The target is a C2 domain-containing protein from Petrosaviidae.

Target sequence: MDGLVGLLKVRVVRGYNLAYRDARGSDPYVVLRLGKQKLKTSVKKRSVNPIWHEELTLSITNPNVPIKLEVFDKDTFSRDDPMGDAEIEVEPLMEVLNMDPENMRNGTVIRSIRPSNRNCLADESQLCWKNGRFIQDVILRLKNVESGEIQLQLQWVQIPGSKK

Starting nanobody, numbered sequentially along the chain: EVQVVESGGGLVQPGGSLRLSCAASGFPPTDKFILLGWYRQAPGNQHERVAIIVAGGTTFYPDSVKGRFTISRDNAKNTGYLQMNSLKSEDTAVYYCATGRTDIGVIVSDYWGQGTQVTVSS

Backbone model:
């Protein structure tokens, strides 16, 4: 058994109202961590509303373990400053494993998850069938920082030969 | 349409080596290999996953082949490889290359080749 359940494509879309680390703004980048996996976006200079549209792909062995998301301000001469963190839940995407989309209408909502004290959602997160893909739209409220939200899109990628 | 073609199988003595190749074509220009897998099936058995490589280069092997088999890929050629060393009679099987779904979610036809026979016999 190799333990691989599937892949998660995380599209880091943009940040909103990120914290200032300099009078002229910040140089933010996003880091995703899961186990030994560490992936990061490019740095967006002098912006508190960065737009990335960058995809990072993680291997999922245990969908019950959330992904750690961290935001940092890139500093040329010292250690990068943290700009908040959050968690991405993978478990809701597991619902699609048993679904057949052949007859599914574009825009069908599979699951909706509301913000709560137990998650990092800034807004309702919907898992939908869109344009031939299962997509979960996510906006995370950053913790341990004075402000900031990160917009993501999550897509599950199934491993071949999972049945017949 | 996506096509997957395996090659490199054959007859080899125990302890020997073989290198399998997997050529994939027909992907839309915006798609990439997100993963590539090698599977095998001996008569009377279900498919066994023997190697996976994902887009970032991370690999996965079951204990039965770990340390003996090495999966690799050439992204520019959409080609994957399985180096099989220290082969044993229990490695005798038809070997299949498969790639996962890229942009369509969890219920899409997997892309599989017709397979290449590997026979390990003294």
């Amino acid at each position: 058994m190799d333990g691989l359940v599937g892949l998660l494509k995380v599209r880091v879309v943009r940040g909103y109202n990120l914290a200032y680390r300099d009078a002229r703004g910040s140089d933010p980048y996003v880091v995703l961590r899961l186990g030994k996996q560490k992936l990061k976006t490019s740095v967006k200079k002098r912006s508190v509303n960065p737009i990335w549209h960058e995809e990072l792909t993680l291997s999922i062995t245990n969908p019950n373990v959330p992904i750690k998301l961290e935001v940092f301000d890139k500093d040329t001469f010292s250690r990068d400053d943290p700009m908040g963190d959050a968690e991405i839940e993978v478990e809701p995407l597991m619902e699609v494993l048993n679904m057949d989309p052949e007859n599914m209408r574009n825009g069908t909502v599979i699951r909706s998850i509301r913000p709560s004290n137990r998650n990092c959602l800034a807004d309702e997160s919907q898992l939908c069938w869109k344009n031939g893909r299962f997509i979960q739209d996510v906006i995370l409220r950053l913790k341990n920082v004075e402000s900031g939200e990160i917009q993501l899109q999550l897509q599950w990628v199934q491993i071949p030969g999972s049945k017949k | 349409e996506v096509q997957v073609v395996e090659s490199g199988g054959g007859l080899v003595q125990p302890g020997g080596s073989l290198r399998l190749s997997c050529a994939a074509s027909g992907f839309p220009p915006t798609d990439k290999f997100i993963l590539l897998g090698w599977y095998r099936q001996a008569p009377g058995n279900q498919h066994e996953r023997v190697a996976i490589i994902v887009a970032g280069g991370t690999t996965f092997y079951p204990d039965s082949v770990k340390g003996r088999f090495t999966i690799s890929r050439d992204n520019a050629k959409n080609t994957g490889y399985l180096q099989m060393n220290s082969l044993k009679s229990e490695d005798t099987a038809v070997y299949y290359c498969a790639t996962g779904r890229t942009d369509i979610g969890v219920i899409v036809s997997d892309y599989w080749g017709q397979g290449t026979q590997v026979t390990v016999s003294s």

All structures and binding outcomes here are computed rather than measured, so treat them as plausible estimates.

## Variant 1

What happens when the binder takes F to E at position 60 in CDR2 and I to Y at position 104 in CDR3?

Prediction: The variant ranks far lower, and the start remains the working design. F60 originally rests against target D2, L4, S59 and T61, while I104 only grazes target G132, R133 and Q155. The variant cannot be placed reliably on the target. A carboxylate may be unwelcome beside the target's acidic D2 and nonpolar L4, but neither substitution is tested alone.

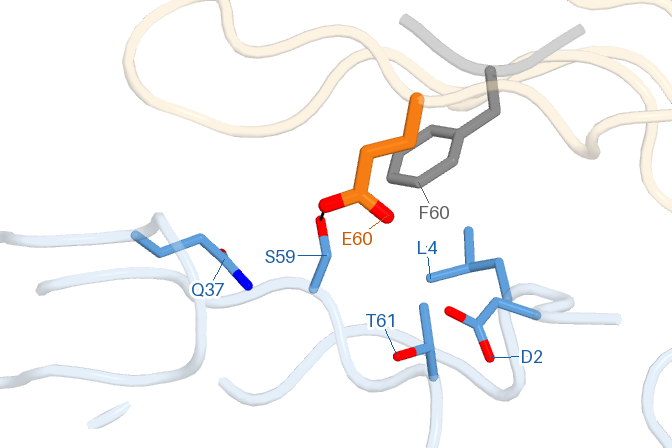
F to E at position 60, with the old side chain gray, the new one orange, and target D2, L4, Q37, S59 and T61 blue. The close-ups each come from a single predicted structure, whose polar contacts are dashed; only those that persist from model to model count as bonds in the text.

## Variant 2

How does CDR3 respond to G to D at position 105 and V to G at position 106?

Prediction: The pair is predicted to strengthen binding greatly, and both substitutions enter the working design. Where the old residues made only glancing contact, D105 forms a backbone hydrogen bond with target R133, and G106 does likewise with target K9 and Q155. Removing the branched valine may let the main chain approach these strands.

The pose also shifts. Binder R49 loses its salt bridge to target D2 and its hydrogen bond to the target's L4 backbone, settling against target M1, while binder I52 meets target M1 and I159.

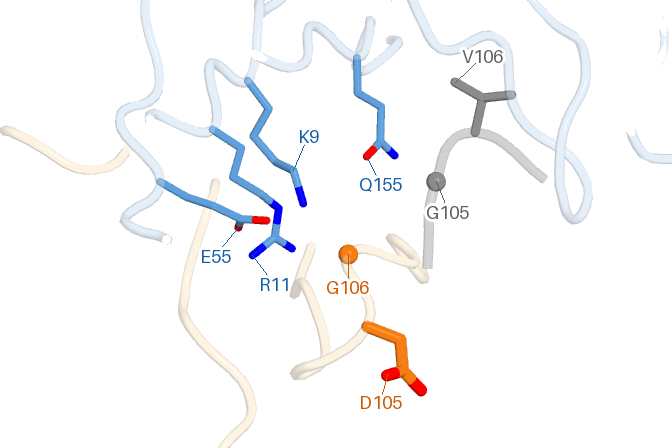
G to D at position 105 and V to G at position 106 near target K9, R11, E55 and Q155, with the old binder overlaid on the new pose.

## Variant 3

What follows from I to L at position 34 in CDR1 and G to V at position 100 in CDR3?

Prediction: This is a better predicted binder and becomes the working design. I34 only skimmed the target's strands, whereas L34 sits against target T57 and V157. V100 reaches target P160 from a position that had no stable contact, although binder D110 loses its packing there. Both substitutions plausibly improve the nonpolar fit, and their contributions cannot be separated.

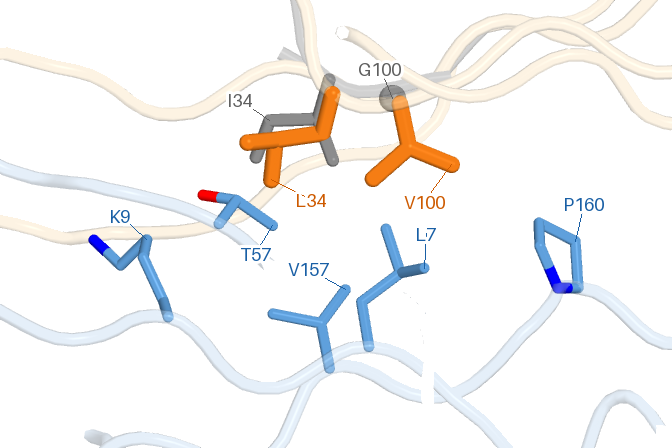
I to L at position 34 and G to V at position 100, with target L7, K9, T57, V157 and P160.

## Variant 4

What is the effect of Y to W at position 61 in CDR2 with D to M at position 105 in CDR3?

Prediction: The pair is predicted to be neutral and is not kept. Either aromatic residue at 61 bonds to target D2 from backbone to backbone, which may explain the tolerance. M105 makes a backbone hydrogen bond with target R133, which D105 only brushes in the current working design, while binder K66 loses its salt bridge to target D2.

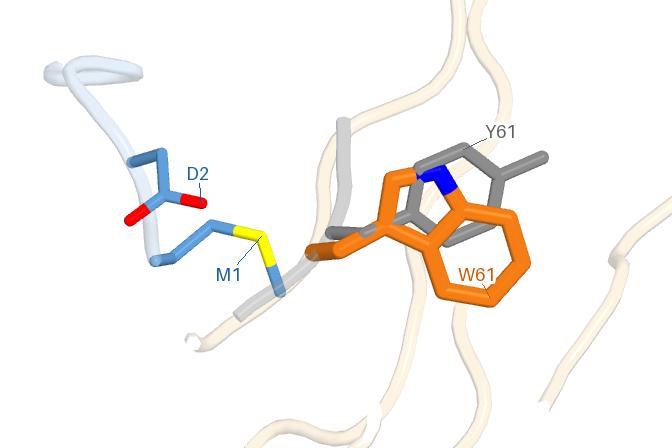
Y to W at position 61, beside target M1 and D2.

## Variant 5

How does the binder fare with T to R at position 102 and G to K at position 106, both in CDR3?

Prediction: It is predicted to bind much more weakly, so the working design stands. T102 and the G106 backbone both hydrogen bond to target K9, and G106 also bonds to target Q155. These bonds disappear, and R102 puts positive charge near target K9, as K106 does near target R11. Both new residues form salt bridges with target E55, and K106 gains a backbone bond to target R133, but repulsion and the lost bonds appear to count for more.

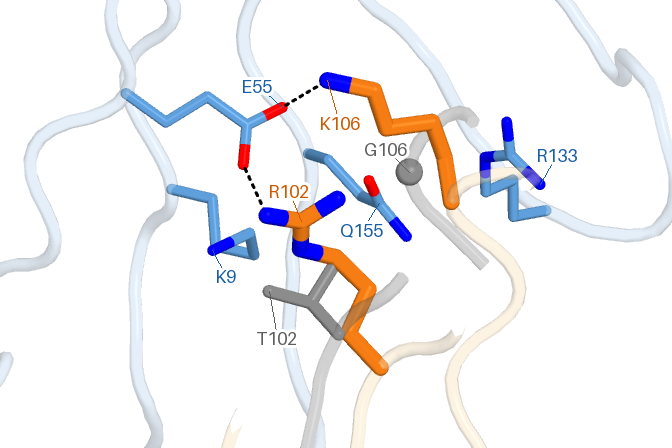
T to R at position 102 and G to K at position 106, with target K9, E55, R133 and Q155.

## Variant 6

What comes of F to M at position 60 in CDR2 and V to L at position 100 in CDR3?

Prediction: The variant ranks lower and is set aside. M60 keeps the phenylalanine's contact with target L4 and adds target M1 and T61, while L100 lies against target P160 as valine did. However, binder Y61 loses its main-chain bond to target D2, and binder L34 no longer packs against target V157. These indirect losses may outweigh the added contacts.

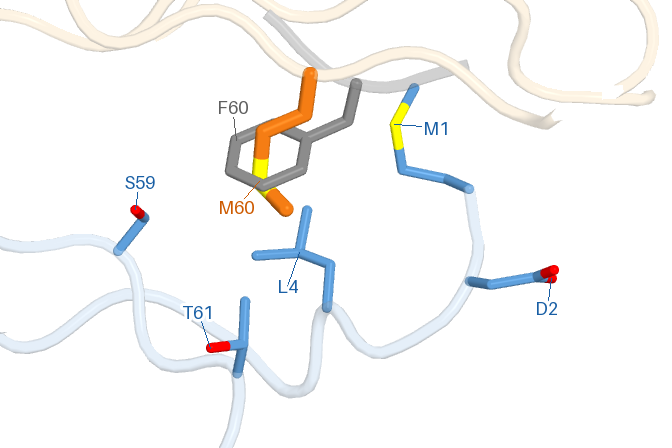
F to M at position 60, among target M1, D2, L4, S59 and T61.

## Variant 7

What does I to S at position 104 in CDR3 do?

Prediction: The rank is about the same, and I104 stays. Neither residue holds a lasting contact with the target, which probably explains why a small polar side chain can replace a larger hydrophobic one.

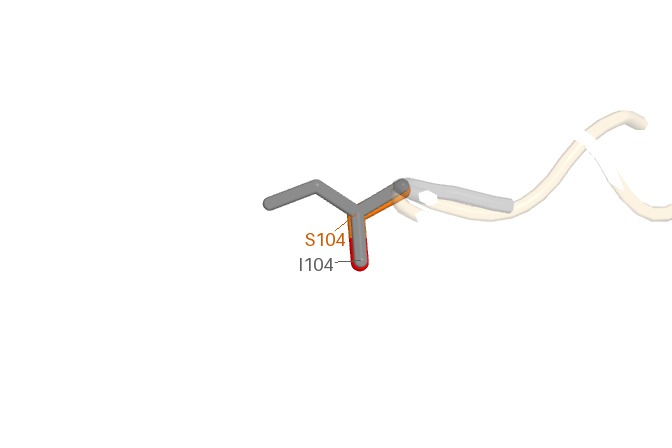
I to S at position 104, with no target residue near enough to show.

## Variant 8

What is the effect of G to T at position 56 in CDR2?

Prediction: The substitution is predicted to be beneficial and joins the working design. Glycine had no consistent partner, and threonine only just reaches target L39. So light a contact does not explain the gain. Threonine might steady the loop by restricting its backbone, but that is conjecture.

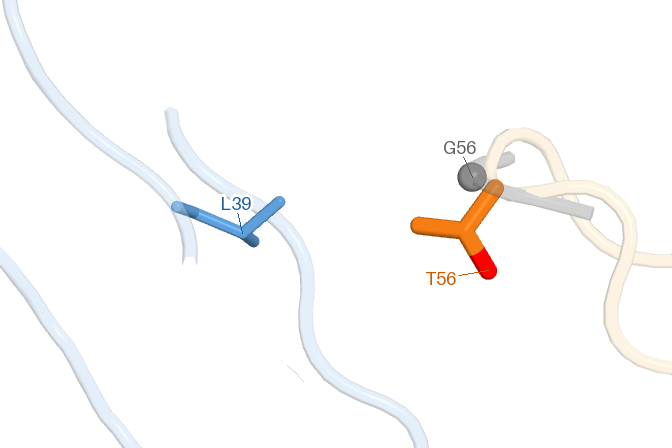
G to T at position 56, near target L39.

## Variant 9

How does F to L at position 60 in CDR2 affect the binder?

Prediction: It is predicted to weaken binding sharply, and F60 is retained. Leucine packs against target D2 and L4, just as phenylalanine does. Nearby, though, binder I52 loses its packing with target L4, and binder Y61 loses its backbone hydrogen bonding to target D2. The broad, flat ring may hold the target's N-terminal segment where these neighbours can engage it, a job that hydrophobicity alone does not seem to do.

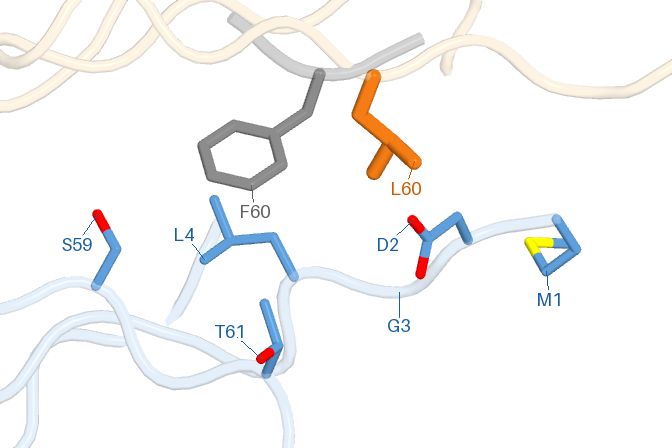
F to L at position 60, with target M1, D2, G3, L4, S59 and T61.

## Variant 10

What about F to R at position 60?

Prediction: Arginine gives a poorer predicted binder and is not adopted. It preserves the contacts with target D2 and L4, reaches target M1 and hydrogen bonds to the target's D2 backbone. Yet binder I52 again loses its hold on target L4, binder Y61 loses its main-chain pairing with target D2, and binder Y39 stops packing against target G161. That Y61 pairing also disappears in the methionine and leucine variants, suggesting that phenylalanine supports it.

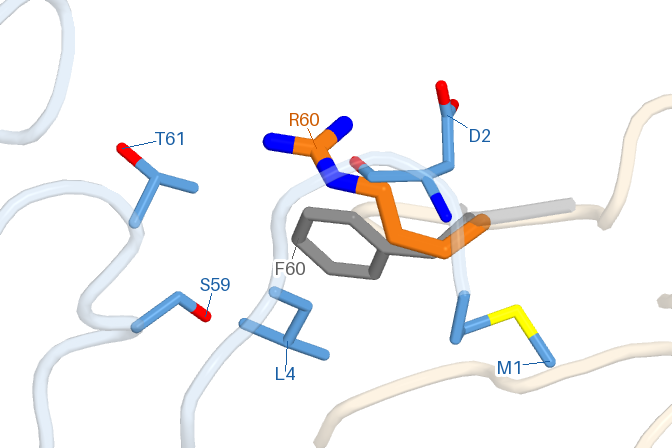
F to R at position 60, with target M1, D2, L4, S59 and T61.

## Variant 11

What happens with I to L at position 107 and D to N at position 110, both in CDR3?

Prediction: Predicted binding is essentially unchanged, and neither is carried forward. Leucine leans on target R133 as isoleucine did, and residue 110 stays at the fringe of target P160 with or without its charge. Binder L35 picks up a contact with target I159, to no evident benefit.

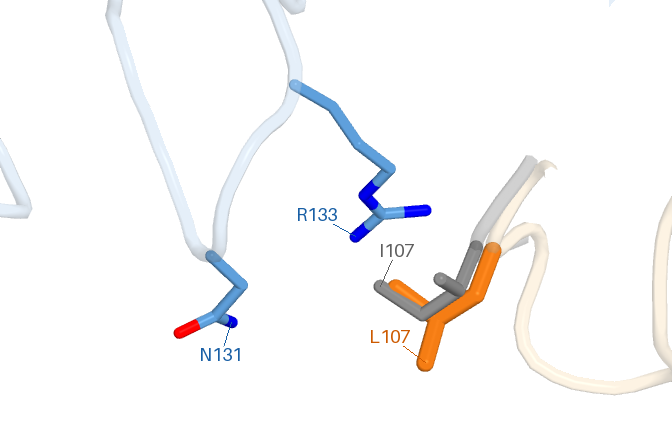
I to L at position 107, beside target N131 and R133.

## Variant 12

How does I to H at position 107 compare with the working design?

Prediction: It ranks about level, so I107 remains. Histidine keeps the packing against target R133 and adds a hydrogen bond to the backbone of target N131. The new bond may simply repay the cost of taking polar groups out of water.

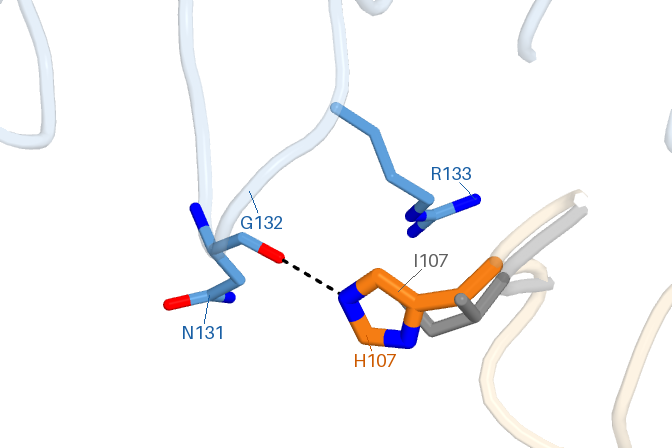
I to H at position 107, with target N131, G132 and R133.

## Variant 13

What does I to N at position 107 do?

Prediction: This substitution is predicted to be neutral and is left out. Asparagine exchanges the isoleucine's packing against target R133 for a hydrogen bond to the same residue, apparently an even trade.

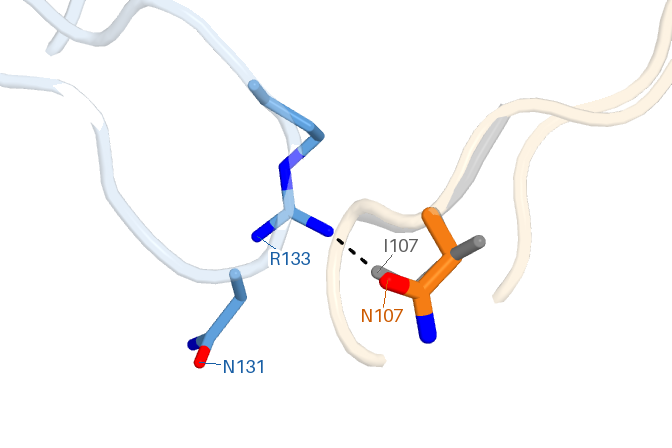
I to N at position 107, near target N131 and R133.

## Variant 14

What results from I to R at position 107?

Prediction: The rank hardly moves, and the working design is unchanged. Arginine gives up the packing against target R133 and makes only faint contact with it and with target N131. Since even this is tolerated, the side chain at 107 probably contributes little.

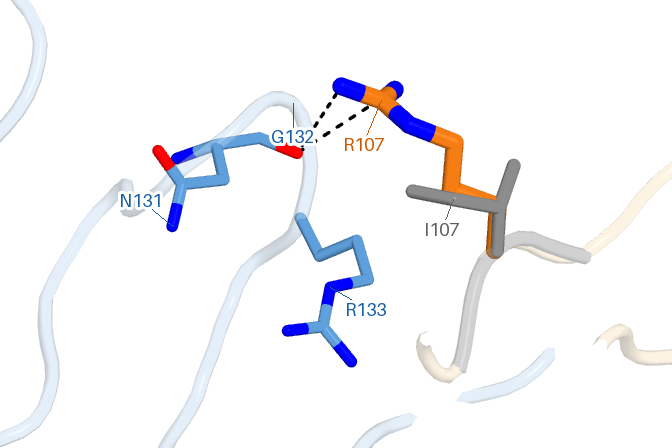
I to R at position 107, with target N131, G132 and R133.

## Variant 15

What happens with D to G at position 105, which restores the starting residue in CDR3?

Prediction: The reversal is predicted to be neutral, and D105 stays. Glycine makes the same backbone hydrogen bond to target R133, so the carboxylate seems dispensable. This points to V to G at position 106 as the likely source of the gain in variant 2, although other positions have changed since then.

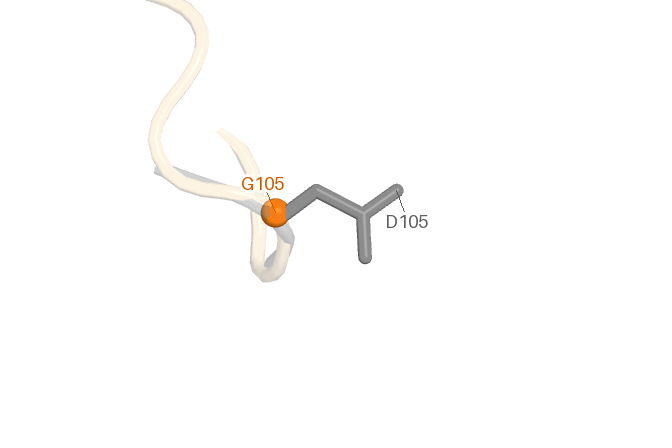
D to G at position 105, with no target residue close enough to appear.

## Variant 16

How does the binder respond to T to W at position 56 in CDR2 and V to L at position 108 in CDR3?

Prediction: The pair is predicted to be deleterious and is not kept. Where threonine grazed target L39, tryptophan spreads across target L7, T57, L58 and S59. L108 keeps the valine's contact with target V157, and binder V54 gains one with target L7. However, binder L34 loses its packing with target T57, and binder G106 loses its backbone bond to target K9. The added bulk may disturb more useful interactions, though neither substitution can be blamed alone.

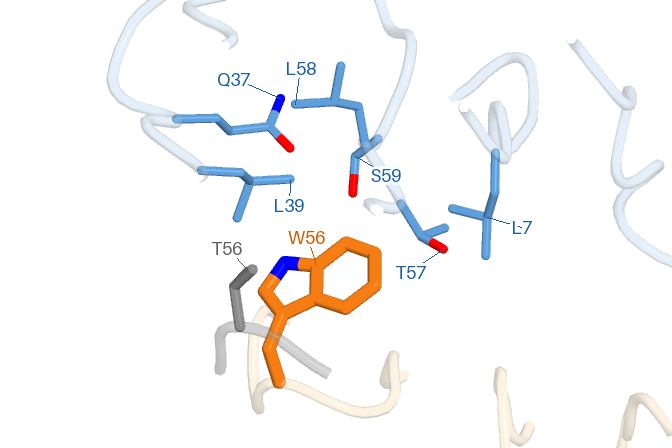
T to W at position 56, with target L7, Q37, L39, T57, L58 and S59.

## The final design and what the predictions favor

Variant 8 is the best overall, ranking far higher than the start with a confidently predicted interface. It carries I to L at position 34, G to T at position 56, G to V at position 100, G to D at position 105 and V to G at position 106.

Final sequence: EVQVVESGGGLVQPGGSLRLSCAASGFPPTDKFLLLGWYRQAPGNQHERVAIIVATGTTFYPDSVKGRFTISRDNAKNTGYLQMNSLKSEDTAVYYCATVRTDIDGIVSDYWGQGTQVTVSS

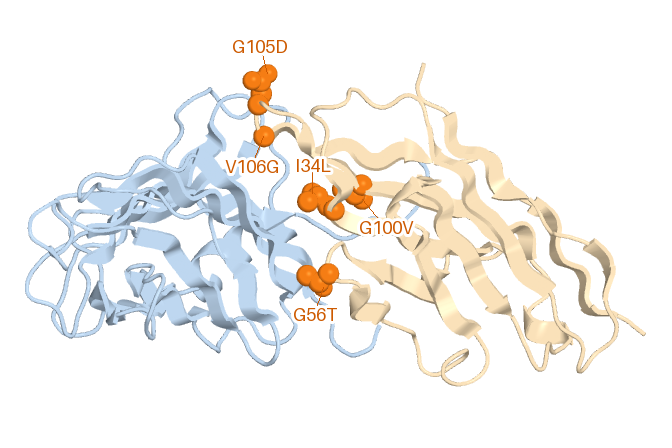
The whole final complex, with the target pale blue, the binder pale orange and the side chains that differ from the start as orange spheres.

At the target's N-terminus, the predictions favor phenylalanine at binder position 60, lying against target D2 and L4. Around it, binder I52 covers target M1 and L4, while the binder's Y61 backbone and positively charged K66 engage target D2.

Along the target's strands, they favor a CDR3 that can approach closely, with glycine at 106 for backbone bonds to target K9 and Q155, and a small hydrogen-bonding threonine at 102 beside target K9. Medium-sized nonpolar side chains appear to suit the neighbouring surface: binder L34 and V108 meet target V157, and binder L35 and V100 meet target P160. Framework residues Y39, R49 and W112 also hold the target's C-terminal tail, though no variant tests them. Threonine is preferred to glycine at binder position 56, while positions 104, 105 and 107 tolerate every single substitution tried.

The predictions argue against replacing F60, against placing positive charges at both 102 and 106 near target K9 and R11, and against enlarging 56 and 108 together. Several lower-ranked variants gain side-chain contacts while losing backbone hydrogen bonds at binder Y61 or G106, so preserving those bonds looks more valuable than adding contact.